Target, profilin: MSWQSYVDDHLIGTGHVVQGAICGVDGAIWAASAGFNVSPEEVQKIVAGFEDPSGLQAGGIYLCGEKHMFIRSDDRFVAGKKDSNGIFAWKANTCVVIGTHGENIQGNNCNTCVGNLADYLMNSGM

Starting binder, an 80-residue minibinder: SPGRPAADLTPAERRERQAQHAFLMERAPEVEALLERLRRRGVSDATLRRIRERMLEEIRREDPEFAEQLRRVFEFFAAQ

The site on profilin centered on W3, W30 and M126, with Y6, Y120 and L121 extending the nonpolar surface and D26 and T94 in the surrounding loops. The binder met it with helices 1 and 3. All structures and shifts in binding described here came from computation, and none was checked by experiment. Each design was compared with the parent sequence, meaning the best one up to that point.

M25F changed a binder methionine in helix 1 that lay against target W30 and hydrogen-bonded through its backbone to target W3. Predicted binding was much weaker. The model found no reliable placement for the binder, possibly because a rigid ring could not fit beside the tryptophans as the flexible methionine had.

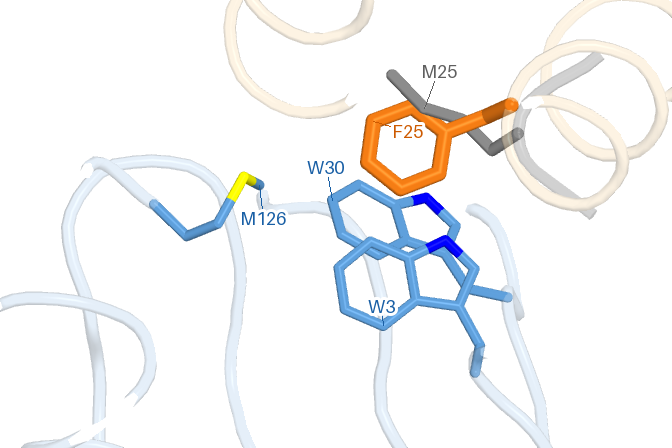
M25F is overlaid on the parent pose near target W3, W30 and M126, with the old side chain in gray, the new one in orange and target residues in blue. Each close-up shows one of several predicted models, with close polar atoms joined by dashes; some don't hold up in repeat predictions, and the text doesn't count them.

A22L enlarged a helix 1 alanine that only grazed target A28 and I29. The calculation strongly disfavored it, and no dependable complex emerged. The alanine's light contact may have reflected a narrow gap with too little room for leucine.

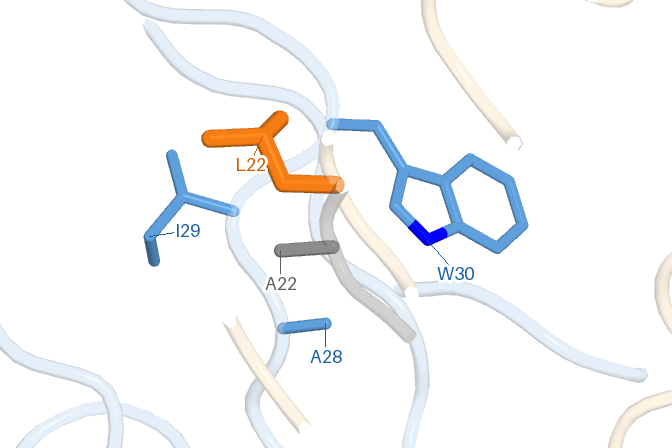
A22L is shown with target A28, I29 and W30.

Q69H replaced a helix 3 glutamine that rested on target T94. By the model, this design was far less likely to bind. Its position on profilin was uncertain, so no contacts explained the result, though a stiff, polar ring may have suited this spot poorly.

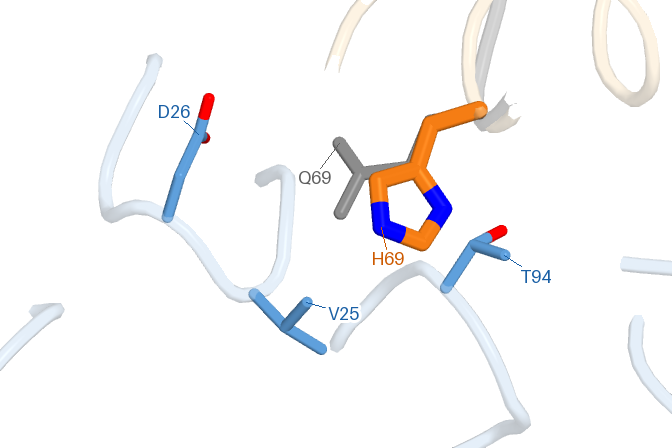
Q69H is overlaid on the parent pose beside target V25, D26 and T94.

F77I changed the helix 3 phenylalanine that covered target M1, S2 and W3. Predicted affinity was much lower, with no well-defined binding arrangement. A shorter, branched side chain probably could not supply the flat face that phenylalanine laid against profilin's N-terminus.

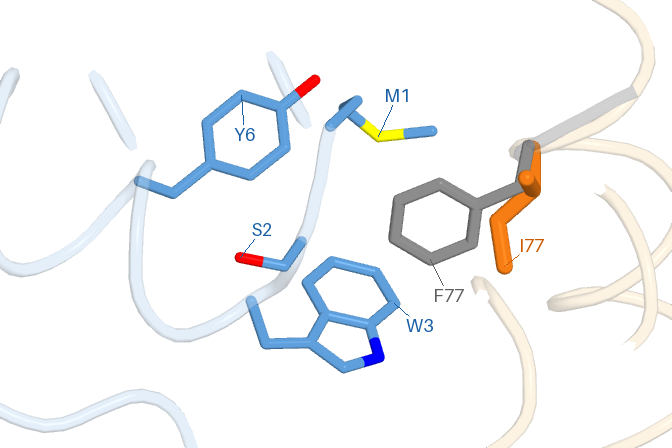
F77I is shown with target M1, S2, W3 and Y6.

F66D put an aspartate in helix 3 where phenylalanine had made slight contact with target D26. Predicted binding weakened sharply, and the binder could not be placed with confidence. The new negative charge may have repelled D26, or losing the ring may have loosened the binder's own packing.

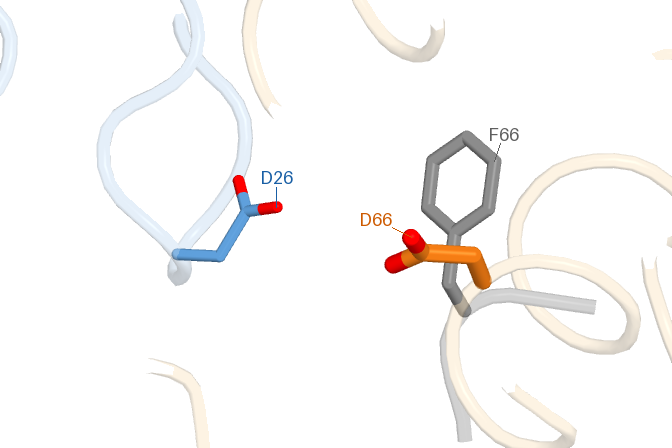
F66D is shown next to target D26.

R72P replaced a helix 3 arginine that brushed target N93, T94, G125 and M126. The design was heavily disfavored by the calculation and had no convincing pose. Proline lacks the backbone hydrogen needed for helical hydrogen bonding, so it probably distorted a helix that carried much of the interface.

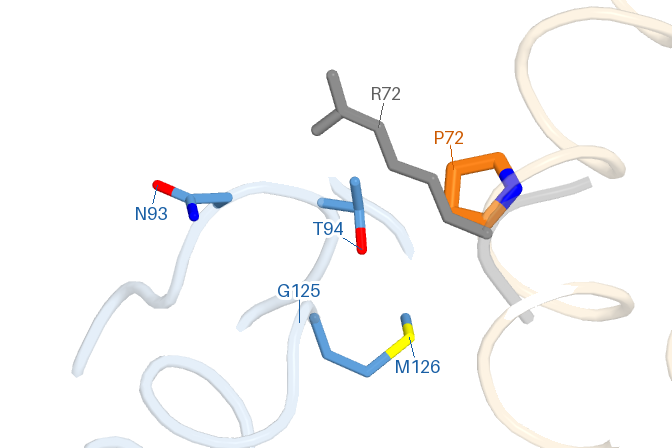
R72P is overlaid on the parent pose near target N93, T94, G125 and M126.

H21R changed a helix 1 histidine that scarcely reached target D26. Predicted binding was stronger, and H21R entered the parent sequence. The arginine lay against D26 and formed a salt bridge with it, while binder M25 traded its backbone hydrogen bond to target W3 for packing on that residue. Arginine is longer than histidine and more reliably positive, which likely let it pair with the acid.

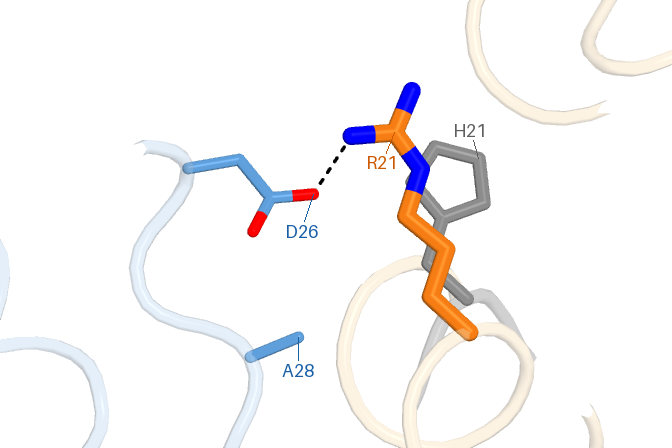
H21R is shown with target D26 and A28.

R21Y exchanged that arginine, the salt-bridge partner of target D26, for tyrosine. By the model, binding became far less likely, and no trustworthy pose was found. Tyrosine could not offer the opposite charge, and its bulky ring may also have crowded the target loop.

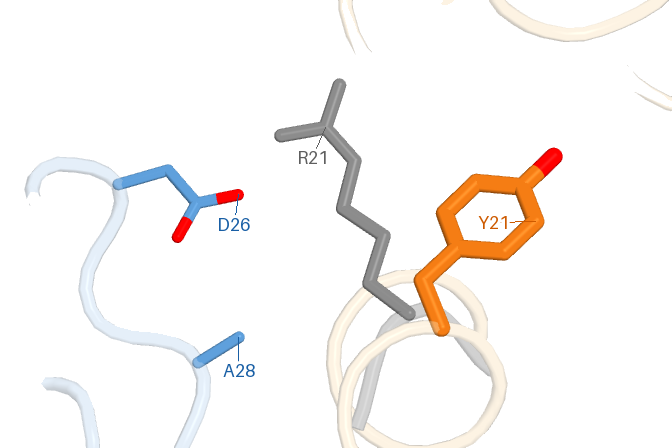
R21Y is overlaid on the parent pose beside target D26 and A28.

Q69L changed the helix 3 glutamine, which in this parent only skimmed target W30 and T94. Predicted affinity was much higher, and the parent sequence became H21R/Q69L. Leucine packed against both residues, and binder P29 gained contact with target W3. A nonpolar, aliphatic side chain probably matched the tryptophan surface better than glutamine or the histidine tried earlier.

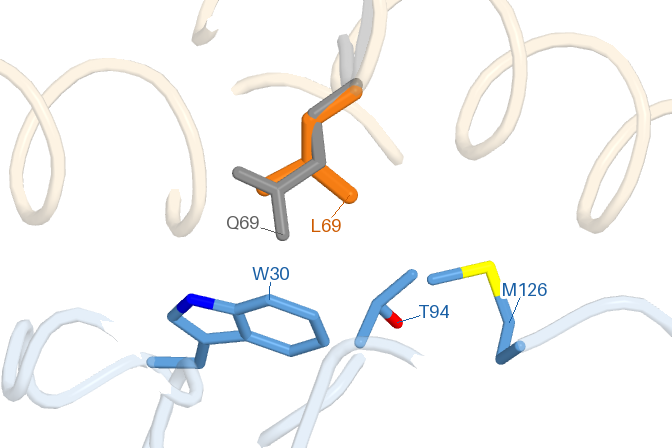
Q69L is shown with target W30, T94 and M126.

V73R replaced a helix 3 valine that sat against target W3 and M126. The calculation disfavored this by a wide margin and gave no reliable complex. A long, charged side chain was probably hard to accommodate between those nonpolar groups.

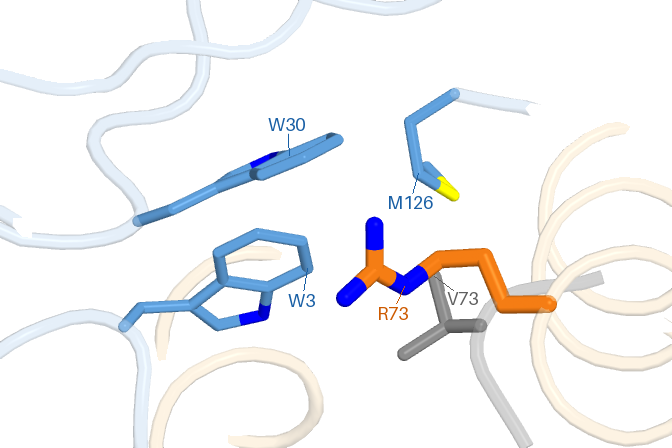
V73R is overlaid on the parent pose near target W3, W30 and M126.

M25F was tried again on the H21R/Q69L parent, where the methionine packed against both target W3 and W30. Predicted binding was much weaker, and the binder's placement was unresolved. The same result in two backgrounds suggested that the ring itself fitted poorly.

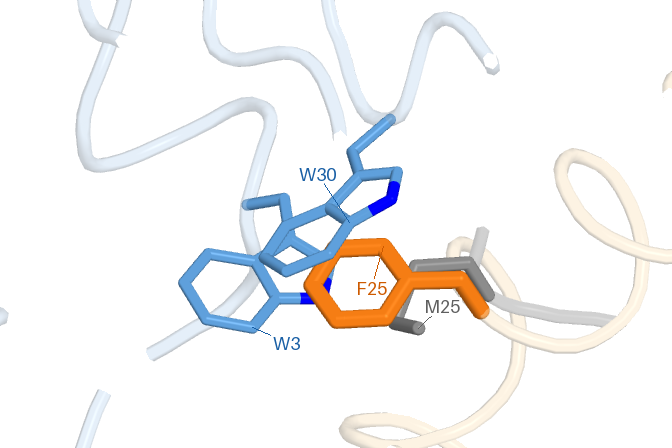
M25F is overlaid on the parent pose beside target W3 and W30.

V73S put a small, polar residue in place of the valine that contacted target W3 and M126. Predicted affinity fell steeply. Serine made only glancing contact with target Y120 and S124, while binder P29 lost its packing on target W3 and binder L69 its packing on target W30. Together with V73R, this suggested that a compact nonpolar group here helped seat both helices.

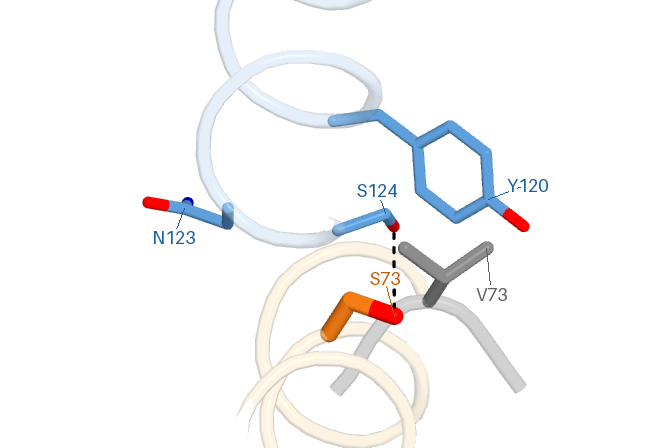
V73S is shown with the parent binder overlaid on the new pose, near target Y120, N123 and S124.

F77Y added a hydroxyl to the binder ring that lay on target M1, S2 and W3. The design was much less likely to bind, by the model. Tyrosine still packed on M1 and W3, and it hydrogen-bonded to both backbones and to the W3 side chain. However, packing on S2 was gone, as was that of binder F76 on target Y120. The new hydrogen bonds may not have repaid the cost of burying a polar group and disturbing the neighboring ring.

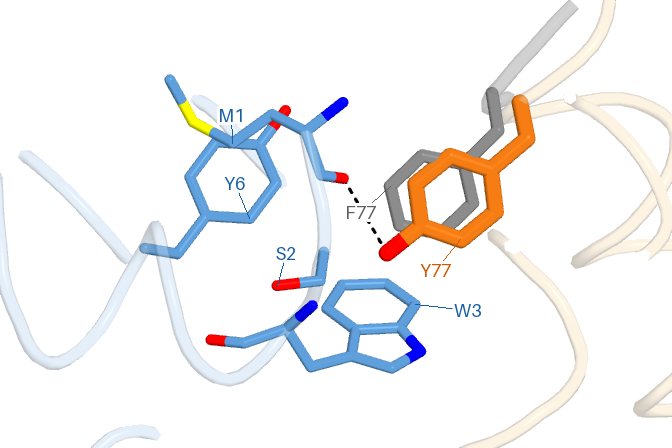
F77Y is shown with target M1, S2, W3 and Y6.

L69A shortened the helix 3 leucine that rested against target W30 and T94. Predicted binding was weaker. Alanine kept no consistent contact with profilin, and binder M25 went back from packing on target W3 to a backbone hydrogen bond with it. A methyl group was apparently too short, which implied that leucine's reach mattered along with its nonpolar character.

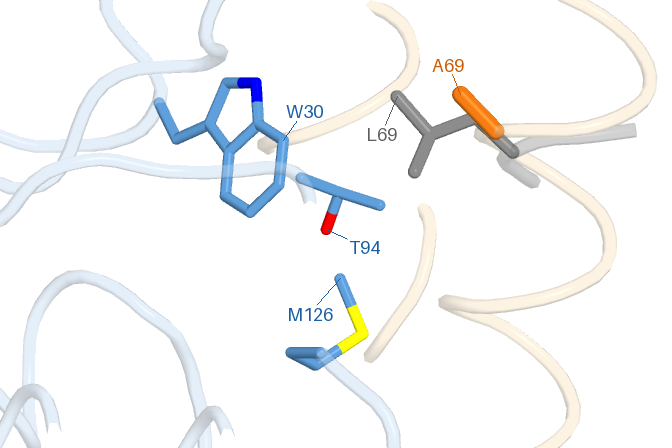
L69A is shown with target W30, T94 and M126.

R15H changed a helix 1 arginine in marginal contact with target E41. Predicted affinity was essentially unchanged, and the parent sequence kept R15. Histidine had no persistent target contact. Despite their opposite charges, the arginine and glutamate had probably contributed little at this edge of the site.

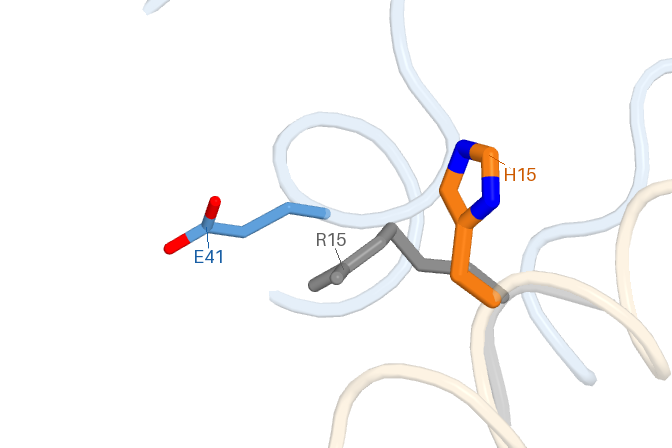
R15H is shown next to target E41.

F77D placed an acid where the binder's phenylalanine had covered target M1, S2 and W3. The calculation disfavored it. The binder adopted a different pose, in which the aspartate touched and hydrogen-bonded to target N108. The drop was smaller than for F77I or F77Y, but it described another arrangement and gave no evidence that aspartate suited the original site, which probably depended on the ring.

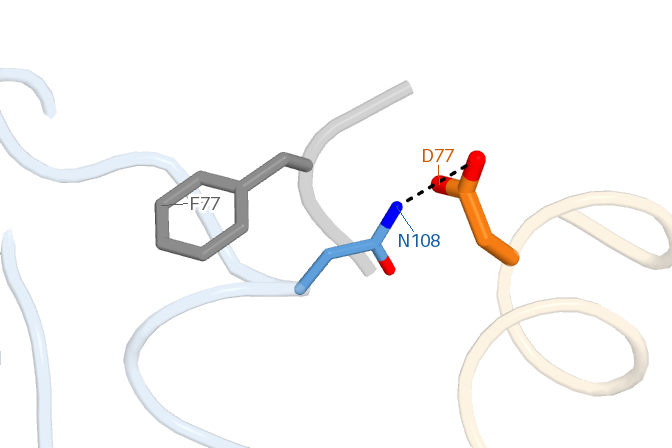
F77D is shown with the parent binder overlaid on the new pose, beside target N108.

The highest-ranked design was H21R/Q69L, with a confidently modelled interface and much stronger predicted binding than the start.

Its sequence: SPGRPAADLTPAERRERQAQRAFLMERAPEVEALLERLRRRGVSDATLRRIRERMLEEIRREDPEFAELLRRVFEFFAAQ

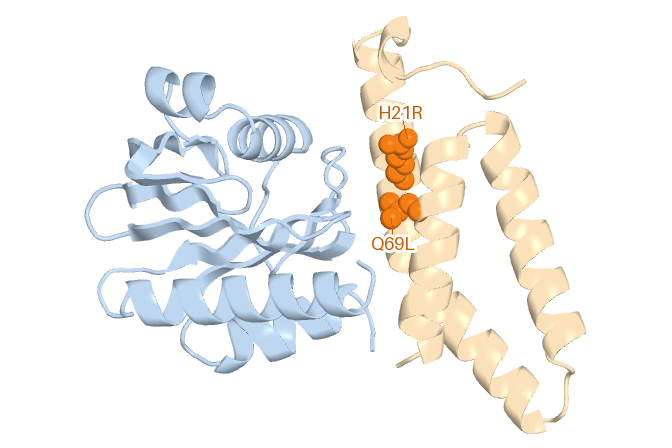
The whole final complex is shown with profilin in pale blue, the binder in pale orange and the H21R/Q69L side chains as orange spheres.

The predictions favored a binder that covered profilin's W3, W30 and M126 with closely fitted nonpolar side chains. On the binder, that meant flexible methionine at 25, leucine at 69 to reach target W30 and T94, compact valine at 73 and phenylalanine at 77 against the target's N-terminus. Binder P29 also lay on target S2 and W3, and binder F76 spanned target W3, Y6, Y120, L121, S124 and M126, although neither position was varied.

Around this core, the calculation favored arginine at binder position 21 to pair with target D26. Modelled hydrogen bonds joined binder Q18 to the target D26 backbone, binder R72 to the target G125 backbone, and binder Q80 to target Y6 and Y120. Binder position 15 tolerated histidine. The binder changes to avoid, by these predictions, were extra bulk at 22, an aromatic ring at 21, 25 or 69, shortening at 69, polar or charged residues at 73, an acid at 66 and proline within helix 3. Every replacement tried for binder F77 lowered predicted affinity, even the tyrosine that added hydrogen bonds.